# Mutating a nanobody against a SET domain methyltransferase

The target is a SET domain-containing protein-lysine N-methyltransferase: MDVSTYISQKGKKGAKSKIEGRGLLAVKPIKKGEIVAIKGGHIIDWETLKKHEKLIGASYLQIADDFILAPLTKSEIDKVMMFLNHSCSPNVGVRGEITFVAMRDIKAGEELTIDYAMIDDNNYRMKCSCGARNCRKVVTGKDWKRKDLQRKYGNYFSTFLLAKIKREK

The starting nanobody, numbered sequentially along its chain, is: EVQLVESGGGLVQAGGSLRLSCAASGSVYRIPAQGWYRQAPGKQRVVVASIGLLGTTFYSNSVKGRFTISRDNAKNTVYLQMNSLKPEDTAVYYCWLKSWSKAEYWGQGTQVTVSS

Predicted complex (target, then binder):
Amino acid sequence: MDVSTYISQKGKKGAKSKIEGRGLLAVKPIKKGEIVAIKGGHIIDWETLKKHEKLIGASYLQIADDFILAPLTKSEIDKVMMFLNHSCSPNVGVRGEITFVAMRDIKAGEELTIDYAMIDDNNYRMKCSCGARNCRKVVTGKDWKRKDLQRKYGNYFSTFLLAKIKREK
Amino acid sequence: EVQLVESGGGLVQAGGSLRLSCAASGSVYRIPAQGWYRQAPGKQRVVVASIGLLGTTFYSNSVKGRFTISRDNAKNTVYLQMNSLKPEDTAVYYCWLKSWSKAEYWGQGTQVTVSS
């Protein structure tokens, strides 16, 4: 098995995005609970990411405090990318660490999006203009701490974030 | 959509300093690279400096030690501090951003002119 990301046949990665650049687009209807992607890559630490930052860029997924999935060669980059853009009104959530599922029924033509609060625990802080009515305007790598998002997304956070949320209770 | 707006260019005497700013608008998350290119008259656009997602910087050999790139994530703004300017630094300076989806965005450019 190579390190390729699985993308559902109902999705098209790399399509033009209304949010930013390229995205992941539903080309057929997707039912709630269906798997839309399973992230591939090599398991590396943050030190290794920094050494390979030019190659990897943002083509990684955090799976624990100290560990990430990432490509390590140029030929792997396109194989591992999911093209999931951030939205403050997402339709995709996480099951486990690497499995991405529809949180609701999704019509053909919709862009598949995730709230990065469900996957990040890092020092990111950026303005957001995703266009959602409920856009929080500033998105950070600590948004998983927000009680309103915890209620909104429930168990759709990645597992390592769910463990952190439970410890706060 | 992402838009980039440069400011801070102008005319300066050799040995002087300028600070360029580039404000990004739109949905800009996990930016793997942003920075500055320049294009002198009759020449190709070439990289001057860049800053990566984790803060790793790159400088072209011609500007090392004189130019400093920095980023203010709260303002979505990248800066280029240019010290000890030389006439050969005269160029149009372009802000550049590469998104996580590999889309590239460019500013309109700002003129920097260094007189002897």
């Amino acid at each position: 098995m190579d390190v390729s990301t699985y993308i559902s046949q109902k999705g098209k990665k790399g399509a033009k995005s209304k949010i930013e650049g390229r995205g992941l687009l539903a080309v057929k209807p997707i039912k709630k609970g269906e798997i839309v992607a399973i992230k591939g890559g090599h398991i590396i630490d943050w030190e290794t990411l920094k050494k390979h930052e030019k190659l990897i860029g943002a083509s990684y997924l955090q799976i624990a405090d100290d560990f990430i999935l990432a490509p390590l060669t140029k030929s792997e980059i396109d194989k591992v990318m999911m093209f999931l853009n951030h939205s403050c009104s997402p339709n995709v959530g996480v099951r486990g660490e690497i499995t991405f599922v529809a949180m609701r029924d999704i019509k053909a033509g919709e862009e598949l999006t995730i709230d990065y609060a469900m996957i990040d625990d890092n020092n990111y802080r950026m303005k957001c203009s995703c266009g959602a009515r409920n856009c929080r305007k500033v998105v950070t790598g600590k948004d998983w701490k927000r009680k309103d998002l915890q209620r909104k997304y429930g168990n759709y956070f990645s597992t390592f974030l769910l463990a952190k949320i439970k410890r706060e209770k | 959509e992402v838009q980039l707006v440069e400011s801070g260019g102008g005319l300066v005497q050799a040995g002087g300093s300028l600070r360029l700013s580039c404000a990004a608008s739109g949905s800009v998350y996990r930016i793997p690279a942003q920075g500055w290119y320049r294009q002198a008259p009759g020449k190709q656009r070439v990289v001057v400096a860049s800053i990566g997602l984790l803060g790793t910087t790159f400088y072209s050999n011609s500007v090392k030690g004189r130019f400093t790139i920095s980023r203010d994530n709260a303002k979505n703004t990248v800066y280029l501090q240019m010290n000890s300017l030389k006439p050969e630094d005269t160029a149009v300076y372009y802000c550049w951003l590469k998104s996580w989806s590999k889309a590239e965005y460019w500013g309109q450019g700002t003129q920097v002119t260094v007189s002897s």

Every structure and outcome here is a computed prediction, not a measurement.

1. What is the predicted effect of L54F/G55E on binding? None. These mutations put an aromatic ring and an acid into the nanobody's CDR2 loop, but neither the mutant nor the starting design can be placed reliably on the target, so there are no contacts to compare. The starting design remains the best so far.

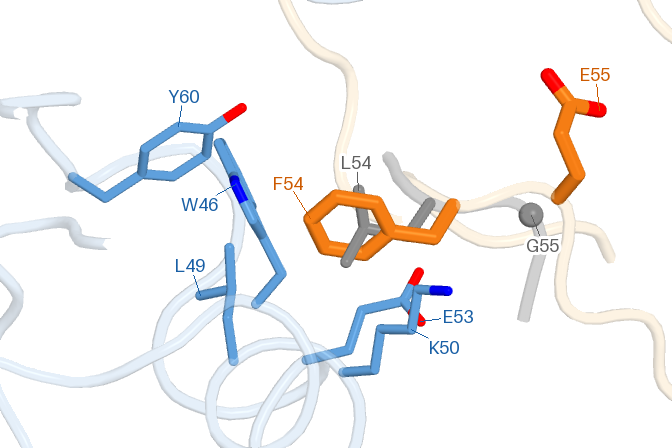
L54F/G55E near target Trp46, Leu49, Lys50, Glu53 and Tyr60, with old side chains gray, new ones orange and target residues blue. In every panel, a dashed line is a polar contact in that particular model; the description keeps to bonds found in a majority of the models.

2. Would the S27G/R30S/S101D mutant be preferred over the best design so far? No, the starting design is predicted to bind better. CDR1 gives up a hydroxyl and a positive charge, while CDR3 gains an acid. With both binding modes uncertain, no particular contact can be blamed, and the mutations are dropped.

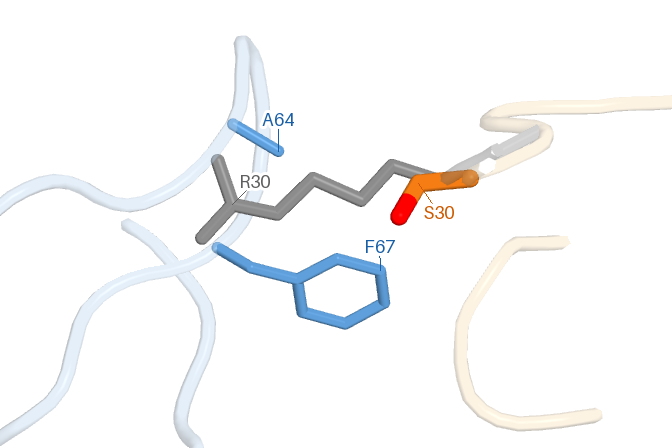
R30S with target Ala64 and Phe67, the old binder overlaid on the new pose.

3. Is the target predicted to be bound less tightly after W100Y/S101N? Yes, less tightly, according to the prediction. In CDR3, one aromatic side chain replaces another and a serine grows into an amide. The nanobody still has no dependable position on the target, leaving the decline unexplained. We keep the starting design.

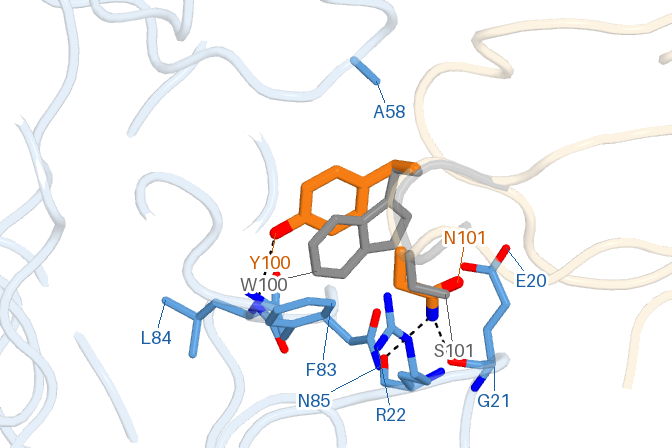
W100Y/S101N near target Glu20, Arg22, Phe83 and Asn85.

4. Does W100L/A103L cost us anything? Yes, predicted binding is lost. Two leucines give CDR3 flexible hydrocarbon in place of an indole ring and a methyl group. The way the proteins meet stays too uncertain to say why this hurts, and the pair is set aside.

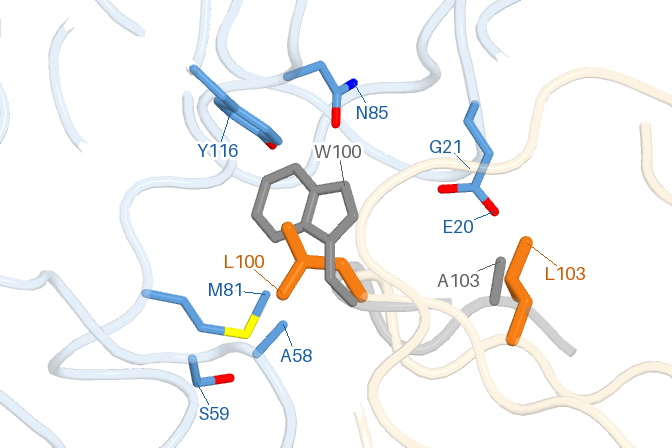
W100L/A103L near target Glu20, Ala58, Met81 and Tyr116.

5. Is the G52L/W100Q mutant predicted to bind less well than the best design so far? No; far better binding is predicted, and a credible complex now emerges. Leu52 in CDR2 lies against the target's helical Glu53 and Lys54, whose side chains offer hydrocarbon stems beneath their charged tips. Gln100 in CDR3 touches target Tyr116 and hydrogen-bonds to it. Either mutation or both could be responsible, and both are carried forward.

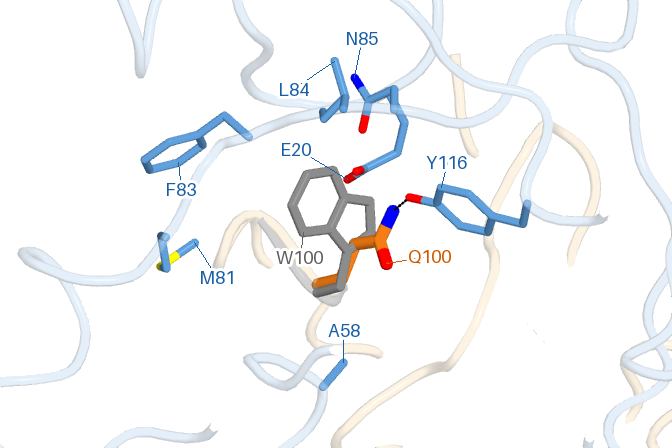
W100Q near target Glu20, Phe83, Asn85 and Tyr116.

6. Is L53I/L54A expected to leave the target bound more firmly? No, less firmly in the model. In CDR2, Leu53 reached target Ala58, Tyr60 and Tyr124 and made a backbone hydrogen bond to Glu53. Isoleucine touches Glu53, Gly57 and Ala58, but loses that bond and both tyrosines. Ala54 keeps its own backbone bond to Glu53 but falls short of target Leu49 and Lys50. The lost packing probably outweighs new contacts from the nanobody's Arg30, and we keep both leucines.

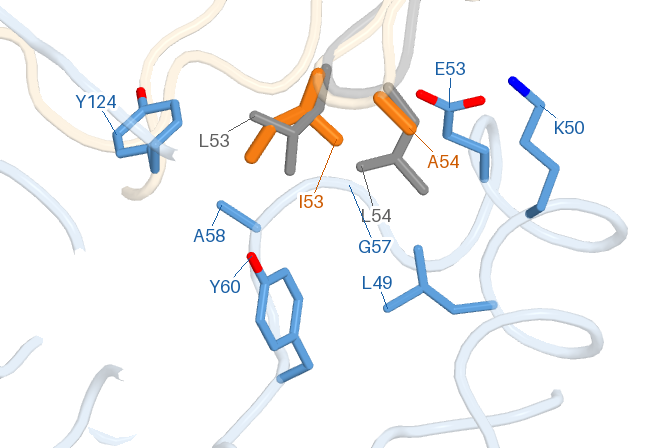
L53I/L54A with target Leu49, Lys50, Glu53, Tyr60 and Tyr124.

7. What verdict describes the predicted consequence of S27T/S99K/Y105F? Decline, and a large one. Ser27 in CDR1 touched target Ser129, while Ser99 and Tyr105 in CDR3 both hydrogen-bonded to target Glu20. The mutant no longer settles into a trustworthy arrangement. Removing two hydroxyls from around that acid is a plausible cause, though the three mutations cannot be separated. None is retained.

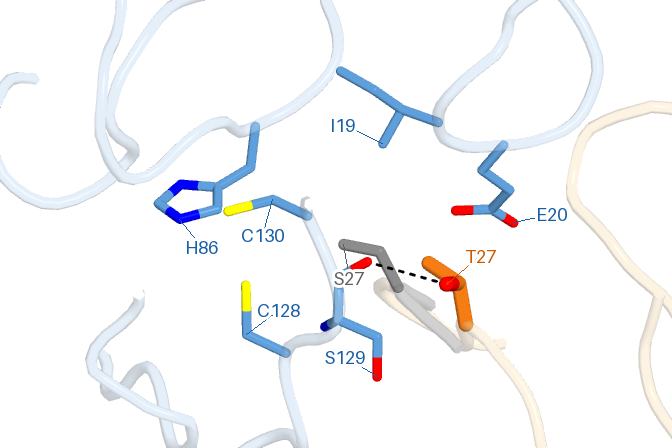
S27T near target Ile19, Cys128, Ser129 and Cys130.

8. Is the L52D mutant preferable for engaging the target? No, the best design so far is predicted to bind far better. Leu52 rested against target Glu53 and Lys54, and with aspartate the model cannot place the nanobody with any assurance. This lone mutation shows that position 52 matters. Aspartate offers less hydrocarbon and may be repelled by Glu53, despite the neighbouring lysine. Leucine stays.

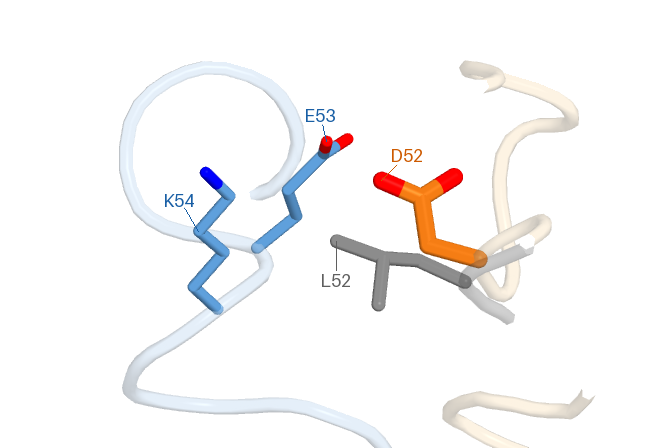
L52D beside target Glu53 and Lys54.

9. Is the target expected to be held less tightly after L53F/L54I/S101R? Yes, much less tightly by prediction. The two CDR2 leucines covered a patch including target Leu49, Ala58 and Tyr60, while Ser101 hydrogen-bonded to target Glu20 and the backbone of Arg22. The mutant has no well-defined binding mode. A bulky positive side chain beside target Arg22 could be the trouble, as could either CDR2 mutation. All three are dropped.

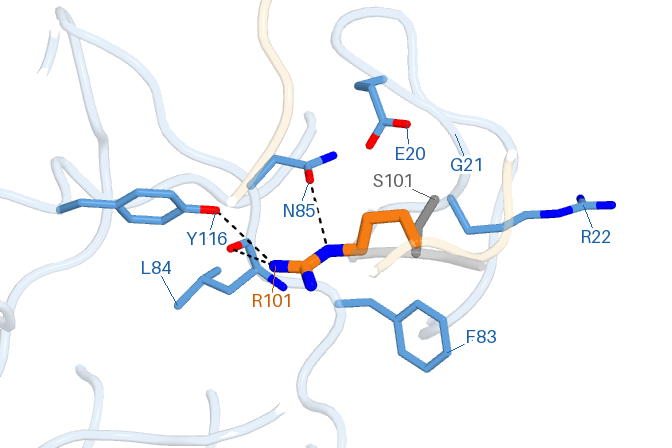
S101R near target Glu20, Gly21, Arg22 and Phe83.

10. Does A33E carry a cost in modelled binding? No, it gains predicted binding. Ala33 in CDR1 made no lasting contact, whereas glutamate reaches target Lys54 and forms a salt bridge. Elsewhere, the nanobody's Arg30 gains packing against Tyr60, while its Ser27 and Tyr29 lose contacts with Ser129 and Val139. The new charge pair is the likeliest source of the gain, and Glu33 joins the best design so far.

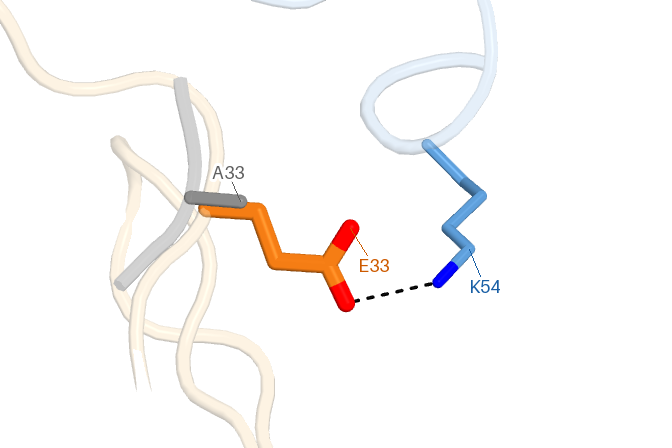
A33E beside target Lys54.

11. Is the T56I mutant predicted to bind less well? Yes, weaker binding is expected. Thr56 in CDR2 hydrogen-bonded to target Glu53. Isoleucine has no hydroxyl and only grazes Lys50 and Glu53, which suggests that this charged spot wants a polar partner. New contacts from the nanobody's framework, Asn73 with target Arg125 and Asn76 with Lys127, do not make up the difference. Threonine stays.

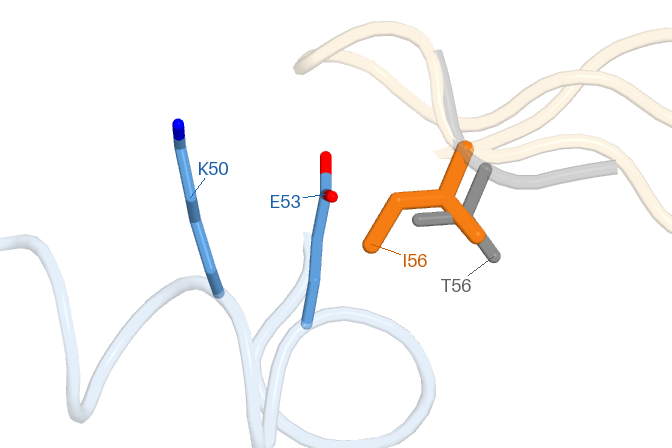
T56I beside target Lys50 and Glu53.

12. Might R30W give a firmer predicted hold on the target? No, the computed hold is weaker. Arg30 in CDR1 lay against target Tyr60 and Tyr124, hydrogen-bonded to Tyr60 and formed a salt bridge with Asp120. Tryptophan contacts Tyr116 and Tyr124 but makes neither polar interaction, and the nanobody's Thr56 and Lys102 also lose bonds. Arginine seems to suit this site because it supplies both a flat surface and a charge, and we keep it.

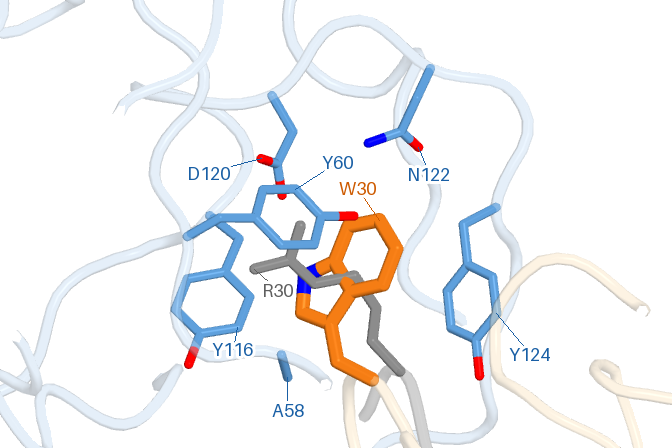
R30W among target Tyr60, Tyr116, Asp120 and Tyr124.

13. What is predicted for binding with P32N/L53F/K102S? Improvement. Pro32 in CDR1 touched target Gly57 and Ala58; asparagine keeps the Gly57 contact and hydrogen-bonds to the Ala58 backbone, which proline cannot do as a donor. Phe53 preserves leucine's contacts and adds Gly57. Ser102 in CDR3 gives up lysine's salt bridge with target Asp78 and its contact with Met81. The nanobody's Tyr29 also trades target Tyr116 and Asp120 for Ile19 and His86. All three mutations are carried forward and share the credit. Evidently Phe53, also present in mutant 9, can be accommodated.

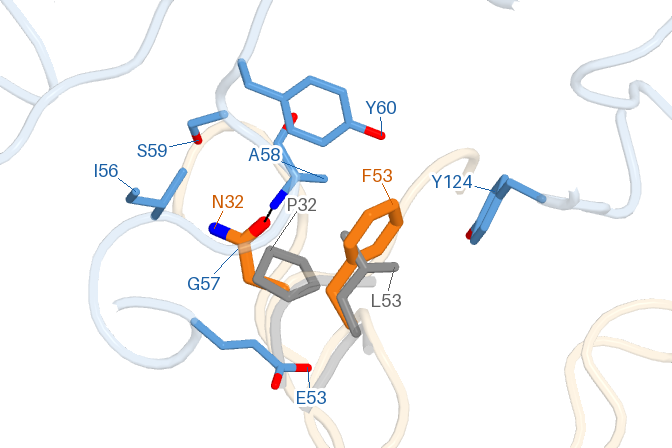
L53F and P32N near target Glu53, Gly57, Ala58, Tyr60 and Tyr124.

14. Would we choose E33L/L52G/Q100Y over the best design so far? No, its predicted binding is far worse. Leu33 loses the salt bridge to target Lys54, and Gly52 scarcely brushes the helix that leucine covered. Tyr100 exchanges glutamine's hydrogen bonds to target Ser59 and Tyr116 for contacts with Ala58, Met81, Phe83 and the Leu84 backbone. The first two losses fit the lessons of mutants 8 and 10, but tyrosine's own effect is unclear. None is kept.

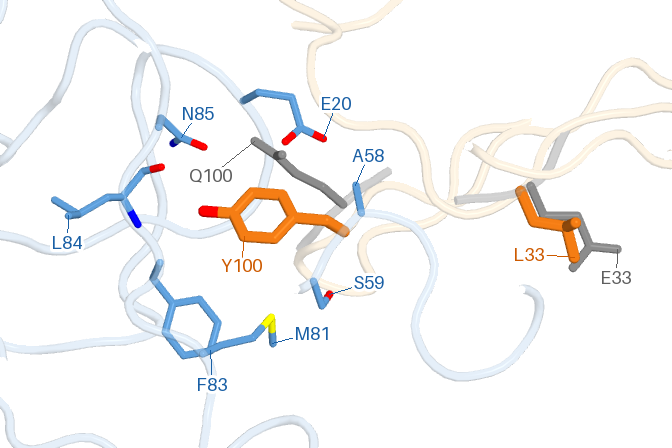
Q100Y and E33L, with target Ala58, Ser59, Met81, Phe83 and Leu84.

15. Will L52N/S102A loosen the modelled hold on the target? Yes, greatly, in the prediction. Asn52 hydrogen-bonds to target Glu53 but loses leucine's packing against Glu53 and Lys54. The nanobody's Glu33 salt bridge and Phe53 backbone bond disappear too. Ser102 hardly reached target Arg22, and alanine makes no persistent contact, so position 52 is the likelier cause. A new hydrogen bond need not repay lost packing, and the pair is discarded.

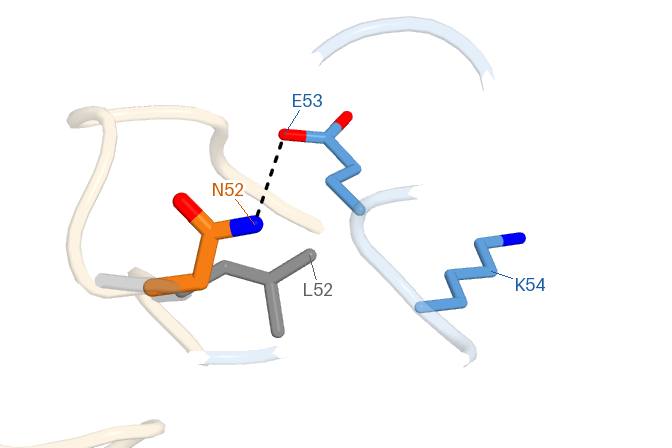
L52N beside target Glu53 and Lys54.

16. Do we pay anything for L54F/Q100F? Yes, much predicted binding is lost. Phe54 picks up target Trp46 and Tyr60 while leaving Lys50, and the neighbouring Phe53 loses its backbone bond to target Glu53. Phe100 keeps the backbone bond to target Ser59 and touches Ala58, but lacks glutamine's hydrogen bond to Tyr116. The rings may disturb the polar contacts more than their surface is worth, though neither is tested alone. Both are dropped.

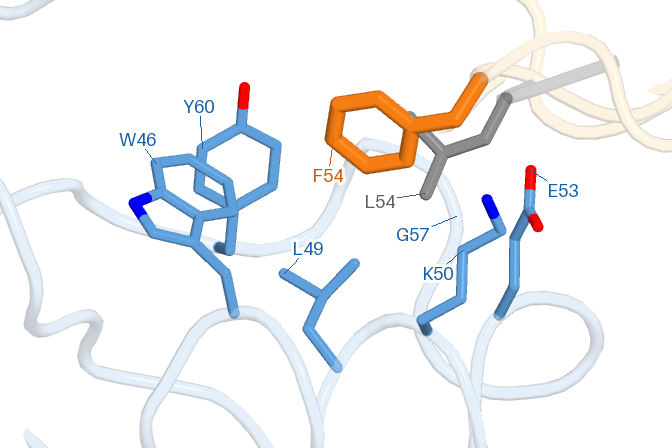
L54F near target Trp46, Leu49, Lys50, Glu53 and Tyr60.

17. Is weaker binding expected from S27D/E33R/S101D? Yes, far weaker binding is predicted. Arg33 puts a positive charge beside target Lys54, where glutamate formed a salt bridge. Asp27 still touches target Ile19 but loses serine's bond to the Ser129 backbone. Asp101 loses serine's bonds to target Arg22, and the nanobody's Ser99 and Tyr105 release Glu20. Charge repulsion and lost hydrogen bonds probably both contribute, and the mutations are not adopted.

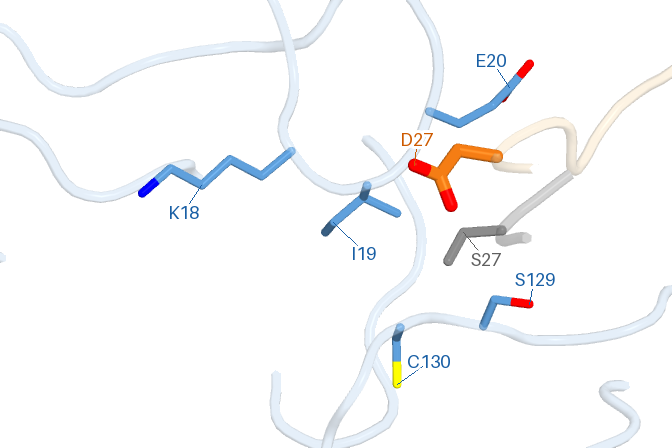
S27D near target Ile19, Glu20, Ser129 and Cys130.

The best design overall is mutant 13, which carries P32N/A33E/G52L/L53F/W100Q/K102S relative to the start. It is predicted to bind far better than the starting nanobody, with moderate confidence in the modelled interface.

Its sequence is: EVQLVESGGGLVQAGGSLRLSCAASGSVYRINEQGWYRQAPGKQRVVVASILFLGTTFYSNSVKGRFTISRDNAKNTVYLQMNSLKPEDTAVYYCWLKSQSSAEYWGQGTQVTVSS

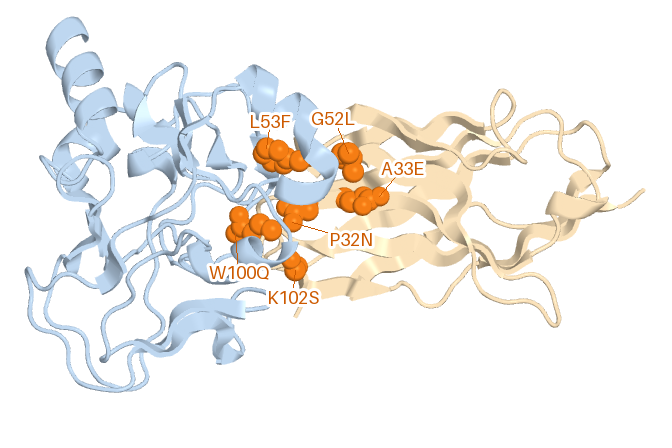
The final complex, with the target pale blue, the nanobody pale orange and side chains that differ from the start as orange spheres.

What does this target want from a binder? The clearest evidence concerns its helix bearing Lys50, Glu53 and Lys54. Here the predictions favor nonpolar leucine at nanobody position 52, an acid at 33 to pair with Lys54, and a hydroxyl at 56. Backbone groups at nanobody positions 53 to 55 also bond to target Glu53. Leucine at 54 and leucine or phenylalanine at 53 supply the surrounding packing.

Along the target's Gly57 to Tyr60 loop and nearby Tyr116, Asp120 and Tyr124, the predictions favor arginine at nanobody position 30. They also favor asparagine at 32 and glutamine at 100, although these were introduced only alongside other mutations. The nanobody's Ser99, Ser101 and Tyr105 hydrogen-bond to the target's Glu20 to Arg22 stretch, while its Ser27 and Tyr29 hold the region around Ile19, His86 and Ser129.

The predictions argue against a small or polar residue at nanobody position 52, a positive charge at 33, and hydrophobic replacements for Arg30 or Thr56. More tentatively, they discourage aromatic rings at 100, replacing Leu54, and trading the contacting serines for charged residues.